# Tuning a minibinder against a plant nucleotidase

The target is a 3'(2'),5'-bisphosphate nucleotidase from the Pentapetalae, a group of flowering plants.

Target sequence: MEPLHRKNKPISWLKSAIPVRVSSVDNPALATFCEPVEKSNSSHSFTAGLAHSVGLRKEPLRVYSMVKYAAIARGDAEIFMKFARTGYKEKIWDHAAGVIIIEKAGGVVTDAGGSRLDFSKGMFLEDLDRGIIACCGAKLHERIVGAVDASWNSSSL

Starting binder, 75 residues: GPVILTKEFWKKIGEKAYALSKKGGSLDELADMIRKEFRKGVKKEKKSAKNKKEKEAAETAQIMLDLLESVIDSN

Here is the predicted structure of the unmutated complex.
């Protein structure tokens, strides 16, 4: 699949009528992960290390805005990760629609500690544990969440 | 990156997600709220589009709405 952020994804790939749900890929070596283009909001070196430790082999897709959520919900990618700098507050309007569409499509979204995102605490995700991890399925999700502590302790964000 | 729908639209989604979540709103209620806001936002984008670039943005927004509708209706 062509990297979404380097070339505009043709609109036609979004027009498929059947079926709209997450990918069934469980094998990390076959999974594609997405992350934000902006280095200031996500450490690409940290996510590369985490991806390596869990067995991801494919190059990341670096994407903007709603495309990342659409790609996962449609099954074109399997994983989204975002690890912002300590102290950065995630705005719920950047995530609410995407989280809902992924969950409706059968996916899993949590913070890095495995807790679901809580939109009831205000316009910011105040209790977010380090970052956001969205996956097409529970097996990949558990593998990534389970590797976060080791990767986090060996690097600084 | 490409702008689809307005910043005001996205902030409204967030405000409504917060309000529903405070009241214990279900995933289905949140999805229905988002669907309704997308329908309004896309209609507005299509109505106001005047040039090729704006019409392409409106078509992109329509395709995102169609995806959202399909996901909700399928699940």
């Amino acid at each position: 699949m062509e990297p979404l952020h380097r070339k505009n994804k043709p609109i036609s790939w979004l027009k498929s009528a059947i079926p709209v749900r997450v990918s069934s890929v469980d094998n990390p070596a076959l999974a594609t992960f997405c992350e934000p283009v902006e280095k200031s909001n996500s450490s690409h070196s940290f996510t590369a290390g985490l991806a390596h430790s869990v067995g991801l082999r494919k190059e990341p897709l670096r994407v903007y805005s709603m495309v990342k959520y659409a790609a996962i919900a449609r099954g074109d990618a399997e994983i989204f990760m975002k690890f912002a700098r300590t102290g950065y507050k995630e705005k719920i309007w950047d995530h609410a629609a995407g989280v809902i569409i992924i969950e409706k499509a059968g996916g899993v979204v949590t913070d890095a500690g495995g807790s679901r995102l809580d939109f009831s605490k205000g316009m910011f995700l105040e209790d977010l544990d380090r970052g956001i991890i969205a996956c097409c399925g529970a097996k990949l999700h558990e593998r990534i969440v389970g590797a976060v502590d080791a990767s986090w302790n060996s690097s600084s964000l | 990156g490409p702008v689809i729908l307005t910043k005001e639209f996205w902030k409204k989604i967030g405000e409504k997600a917060y309000a529903l979540s405070k009241k214990g709103g279900s995933l289905d209620e949140l999805a229905d709220m988002i669907r309704k806001e997308f329908r309004k936002g896309v209609k507005k984008e299509k109505k106001s589009a005047k040039n090729k670039k704006e019409k392409e943005a409106a078509e992109t927004a329509q395709i995102m709405l169609d995806l959202l509708e399909s996901v909700i209706d399928s699940n």

The binder has three helices. The first lies against target Trp93 and the loop from Phe119 to Met123, the second against target Ala97, Ile100 and Lys104, and the third against target Val20, Met66, Ala70 and Ile101. All structures and outcomes here are computational estimates, and none has been measured.

Every mutation is in the binder. Each mutant is built on and compared with the reference, the best design so far.

## 1. What does Gly14→Thr + Tyr18→Val + Ser21→Thr + Asn75→Gln do?

Gly14 grazes target Trp93, Tyr18 and Ser21 rest on the target loop around Ser120, and Asn75 hydrogen-bonds to target Arg21 and the Lys104 backbone. Predicted binding is sharply reduced, with no reliable placement for the binder. Three β-branched residues may strain helix 1.

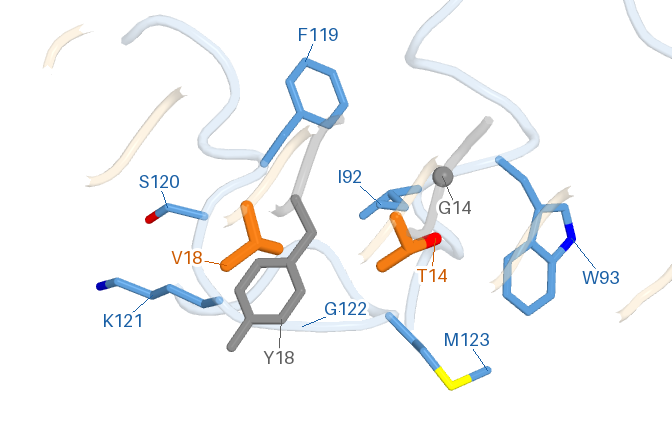
Tyr18→Val and Gly14→Thr near target Trp93 and Phe119 to Met123, with old side chains gray, new ones orange and target residues blue. In every panel, a dashed line is a polar contact in that particular model; the text follows the consensus of the predictions, so the two can differ.

## 2. How does Ile13→Tyr + Tyr18→Phe + Ala31→Glu + Leu68→Asn fare?

Ile13 brushes target Ala97, Tyr18 lies on the target loop, and Ala31 and Leu68 meet target Lys104 and Ile101. The mutant scores far below the reference and its position is uncertain. Polar asparagine may be a poor partner for that isoleucine.

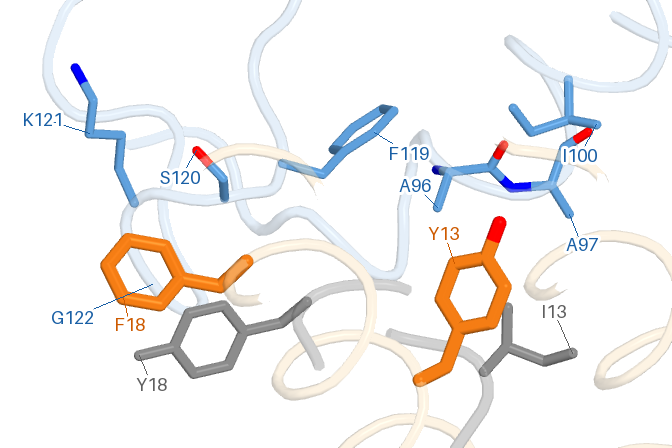
Tyr18→Phe and Ile13→Tyr, laid onto the reference pose, near target Ala97, Ile100 and Phe119 to Gly122.

## 3. What happens with Ile72→Val?

Ile72 only skims target Lys104. Shortening it is predicted to impair binding. Val72 has no lasting contact, and the binder loses its Trp10 contact with target Met66, its Tyr18 contact with target Met123 and its hydrogen bond to target Arg21. These scattered losses suggest a subtle change in seating.

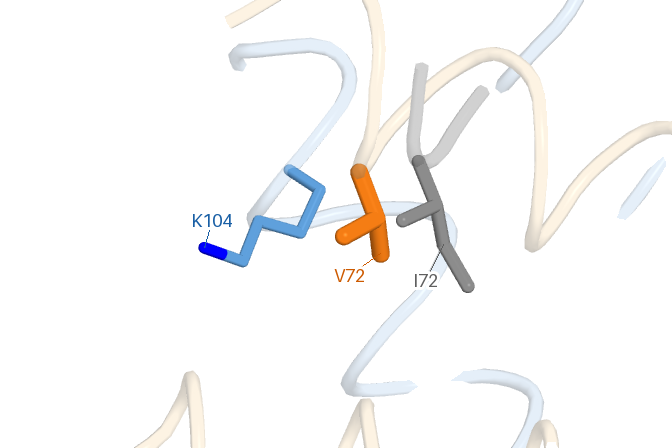
Ile72→Val beside target Lys104.

## 4. What about Tyr18→Phe + Ser21→Ala + Leu27→Ile + Asn75→Leu?

Tyr18 and Ser21 contact the target loop, Leu27 sits on target Ile100, Glu103 and Lys104, and Asn75 makes hydrogen bonds. The set is predicted to be highly damaging, and no dependable complex emerges. Removing three polar groups may cost the interface its specificity.

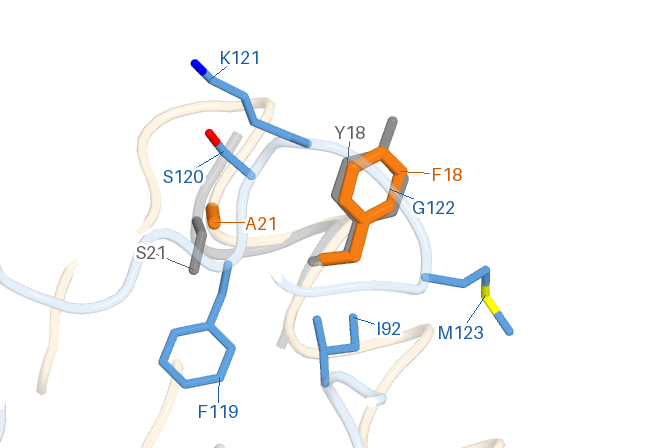
Tyr18→Phe and Ser21→Ala near target Ile92 and Phe119 to Met123.

## 5. What is the effect of Thr60→Glu?

Thr60, in helix 3, has no persistent target contact. The mutant is predicted to bind more tightly and becomes the reference. The contacts do not explain this: Glu60 finds no regular partner, and Asn75 loses its hydrogen bond to the target Lys104 backbone. Glutamate may simply suit a helix better.

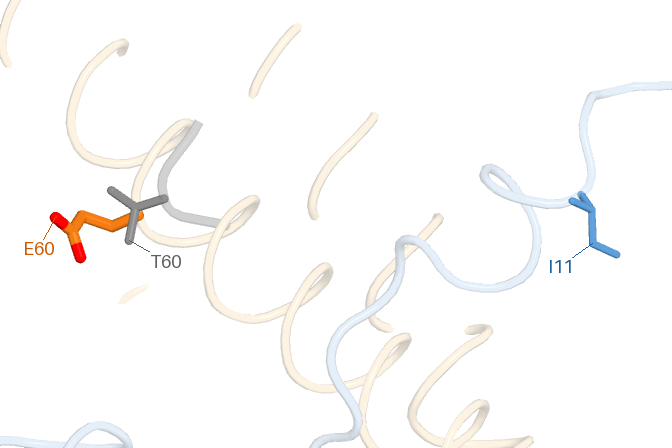
Thr60→Glu near target Ile11.

## 6. Where does Ala17→Ser + Tyr18→Glu + Ser70→Pro + Val71→Lys lead?

Ala17 and Tyr18 face the target loop, Ser70 touches target Val20, and Val71 nestles among target Val20, Ile101, Lys104 and Ala105. Predicted binding falls steeply. The binder shifts, and although Ser17 reaches target Ile92 and Trp93, Pro70 loses contact and Lys71 only grazes target Val20. Proline probably distorts the helix, while lysine brings charge to a greasy patch.

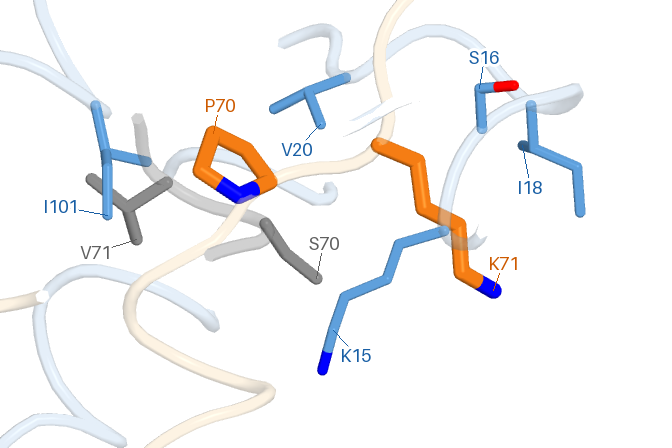
Val71→Lys and Ser70→Pro near target Ile18, Val20 and Ile101, with the old binder laid onto the new pose.

## 7. What comes of Trp10→Gln + Tyr18→Arg + Leu30→Lys + Leu67→Phe?

Trp10 contacts target Met66 and Trp93, Tyr18 target Ser120, Gly122 and Met123, Leu30 target Ile100, and Leu67 target Ala70 and Arg74. The combination is predicted to be advantageous and is carried forward.

Arg18 gives up target Met123 but gains Ile92 and Phe119, and Phe67 adds target Val20. Lys30 stays on target Ile100, while Gln10 makes only glancing contact. Longer reach at 18 and a broad ring at 67 may fill the site better, though neither is tested alone.

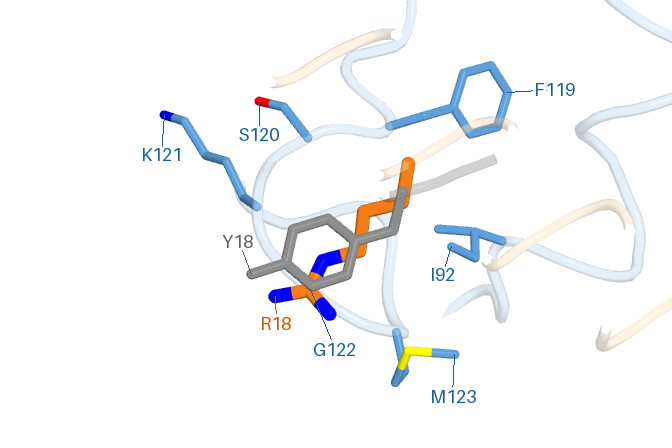
Tyr18→Arg near target Ile92 and Phe119 to Met123.

## 8. How does Leu5→Pro + Asp28→Gly + Lys30→Val + Ser70→His compare?

Leu5 brushes target Ser65 and Met66, Asp28 forms a salt bridge with target Lys104, and Lys30 and Ser70 rest on target Ile100 and Val20. This mutant is predicted to bind much more weakly. The binder moves, the salt bridge disappears, and all four new residues make faint contact at most. Losing the charge pair may help unseat helix 2.

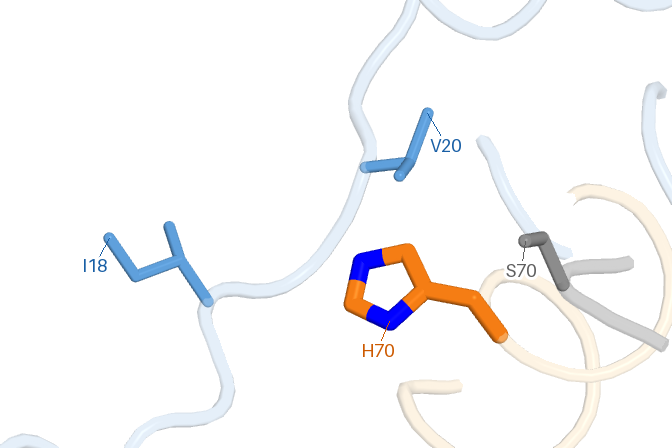
Ser70→His near target Ile18 and Val20, with the old binder laid onto the new pose.

## 9. What follows from Glu60→Met + Met64→Gln + Phe67→Gly + Asn75→Trp?

Glu60 has no regular partner, Met64 meets target Met66, Phe67 covers target Val20, Ala70 and Arg74, and Asn75 hydrogen-bonds to the target Val20 backbone. The result scores well below the reference. The binder is displaced: Trp75 lands on the target Ser120 loop, and Val71 leaves target Ile101 and Lys104. Deleting the ring at 67 plausibly removes an anchor.

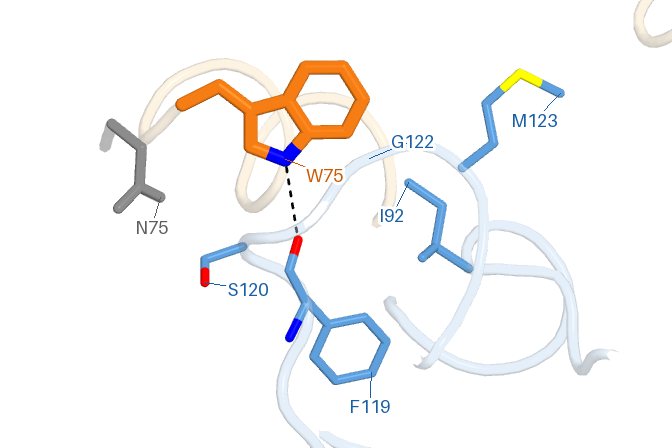
Asn75→Trp near target Ile92, Phe119, Ser120 and Gly122, with the old binder laid onto the new pose.

## 10. What does Gln10→Gly + Ala31→Phe + Met64→Ile + Ser74→Thr change?

Gln10 skims target Trp93, Ala31 and Met64 meet target Lys104 and Met66, and Ser74 hydrogen-bonds to the target Val20 backbone. Predicted binding is greatly reduced. Phe31 spreads onto target Ile100 and Ile101, but Val71 loses target Ile101 and Ala105, Ile64 hardly reaches target Met66, and Thr74 lacks the hydrogen bond. The new ring may crowd out helix 3.

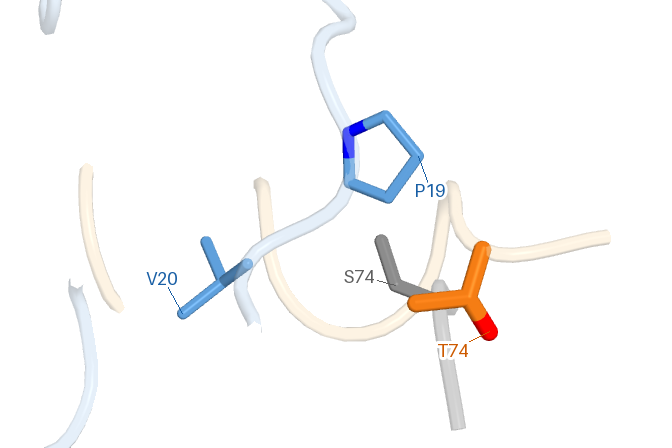
Ser74→Thr beside target Pro19 and Val20.

## 11. What does Ile72→Val do in this background?

Ile72 now rests against target Lys104. Predicted binding is essentially unchanged, and the reference stays. Val72 keeps only a light contact. Since the same mutation scored lower in mutant 3, its cost seems to depend on the rest of the interface.

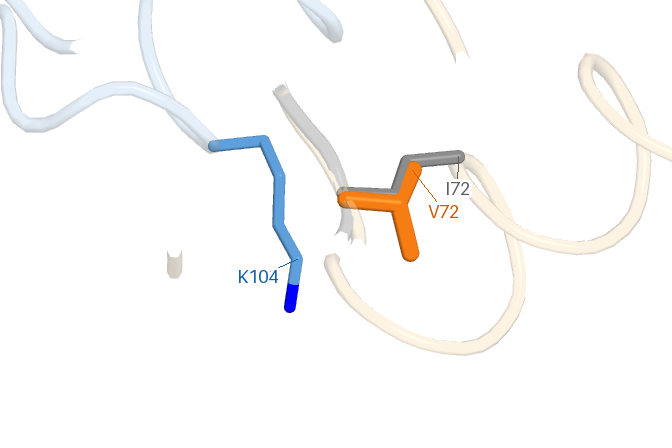
Ile72→Val next to target Lys104.

## 12. And Lys7→Arg?

Lys7 has no consistent target contact. The swap is predicted to be tolerated, without displacing the reference. Arg7 also stays clear, though binder Ile63 picks up target Ser12. Keeping the same charge at an unengaged position probably alters little.

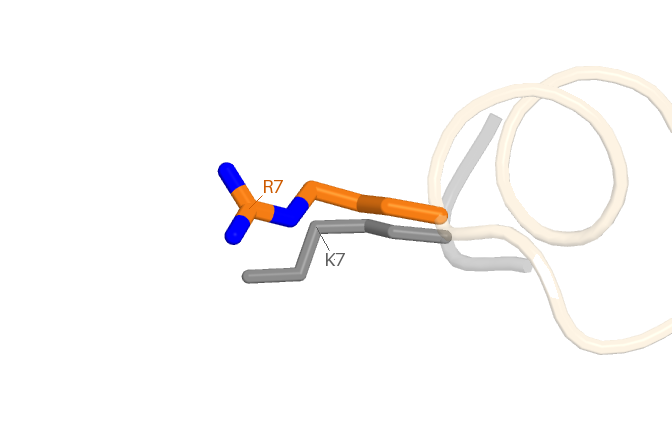
Lys7→Arg, with no target residue close enough to draw.

## 13. How does Lys22→Leu + Lys30→Ser + Ala31→Met + Ser70→Ile turn out?

The old residues contact target Ser120, Ile100, Lys104 and Val20, respectively. The set is predicted to impair binding severely, leaving no trustworthy pose. Added bulk at 31 and 70 is a suspect, as in earlier mutants, but the causes cannot be separated.

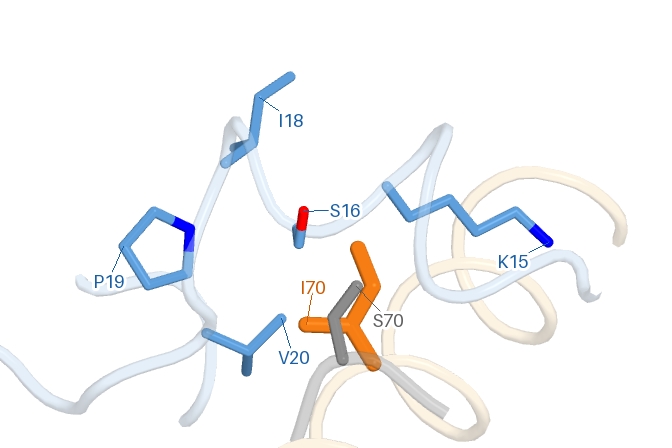
Ser70→Ile near target Lys15, Ile18, Pro19 and Val20.

## 14. What results from Leu5→Arg + Ala31→Phe + Glu60→Phe + Ser74→Arg?

Leu5 grazes target Met66, Ala31 meets target Lys104, Glu60 is unengaged, and Ser74 lies on target Pro19 and Val20. The mutant scores far below the reference. Phe31 again reaches target Ile101 as Val71 loses it, and both Arg74 and Asn75 lack the hydrogen bonds to target Val20. The repeated pattern supports crowding by Phe31.

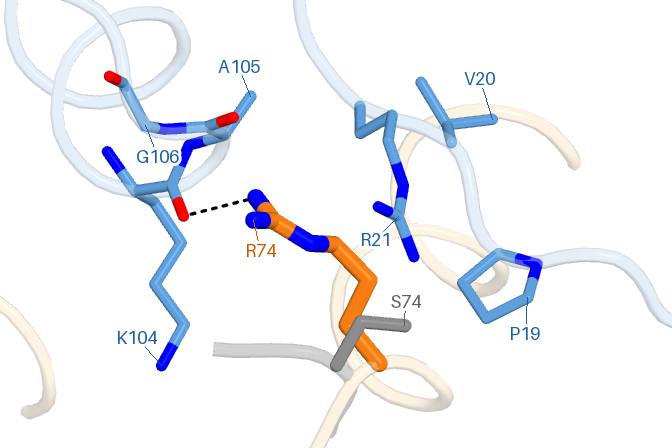
Ser74→Arg near target Pro19, Val20, Arg21 and Lys104.

## 15. What happens with Ile13→Val + Ser21→Asp + Leu68→Ile + Glu69→Lys?

Ile13 contacts target Ala97, Ser21 target Phe119 and Ser120, and Leu68 target Ile101, while Glu69 has no steady partner. Predicted binding is improved, and this becomes the reference.

Asp21 adds a hydrogen bond to the target Phe119 backbone, despite the like charge of nearby target Asp118. Ile68 keeps its contact, Val13 loosens and Lys69 remains free. Elsewhere, binder Leu5, Phe38 and Ile63 gain target Ile11, Ala97 and Ser12. The hydrogen bond and wider packing may both contribute.

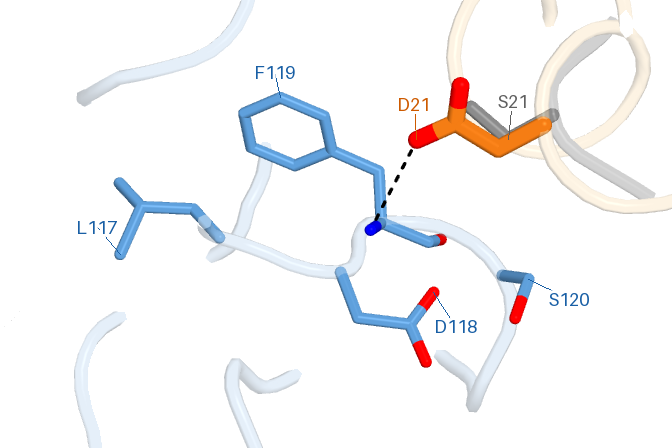
Ser21→Asp beside target Leu117, Asp118, Phe119 and Ser120.

## 16. What about Ile34→Val + Lys43→Glu + Ser48→Ala + Ser74→Glu?

Ile34 sits on target Ala97, Ile100 and Ile101, Ser74 hydrogen-bonds to target Val20, and Lys43 and Ser48 have no lasting contacts. Predicted binding is about level, so the reference is kept. Val34 loses target Ala97, Glu74 lacks the hydrogen bond, and Phe67 and Val71 shed some packing. New contacts from the binder's N-terminus to target Pro10 and Ile11 may compensate.

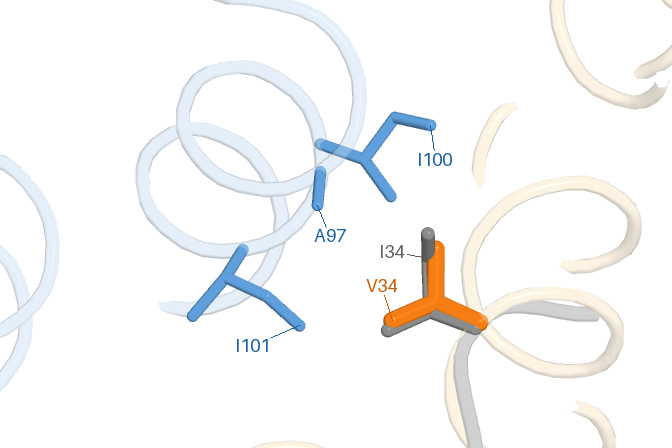
Ile34→Val against target Ala97, Ile100 and Ile101.

## What this target wants

The best design is mutant 15, which also carries the mutations of mutants 5 and 7. It scores far above the starting binder, with a confidently predicted interface.

Final sequence: GPVILTKEFQKKVGEKARALDKKGGSLDEKADMIRKEFRKGVKKEKKSAKNKKEKEAAEEAQIMLDFIKSVIDSN

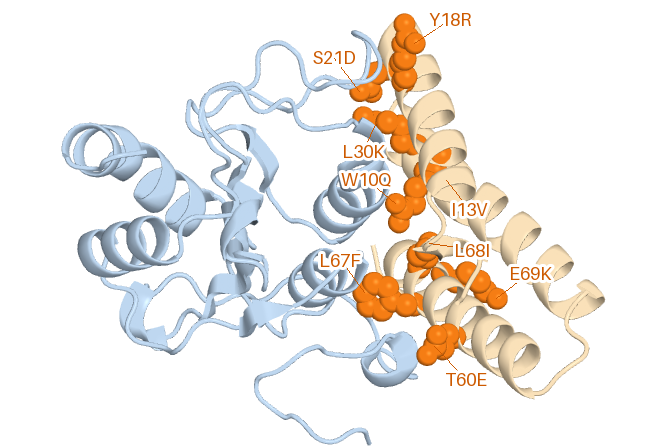
The final complex, with the target pale blue, the binder pale orange and side chains that differ from the start as orange spheres.

The predictions favor a hydrophobic core over target Leu14, Val20, Met66, Ala70, Ala97, Ile100 and Ile101. The binder supplies it with aromatic Phe38 and Phe67 and nonpolar Ile34, Ile63, Met64, Ile68 and Val71.

At the rim, they favor long, charged Arg18 along the target Ser120 loop, Lys30 over target Ile100, and Asp28 paired with target Lys104. Small polar residues bond to the target backbone: Asp21 to Phe119, and Ser74 and Asn75 to Val20, although the Ser74 bond appears dispensable. Glutamate at 60 is the only gain shown by a single mutation.

They disfavor enlarging Ala31 or Ser70, replacing Asn75, removing the Asp28 salt bridge, and putting polar residues or glycine in the core. These warnings come from combined mutations, so each remains an inference.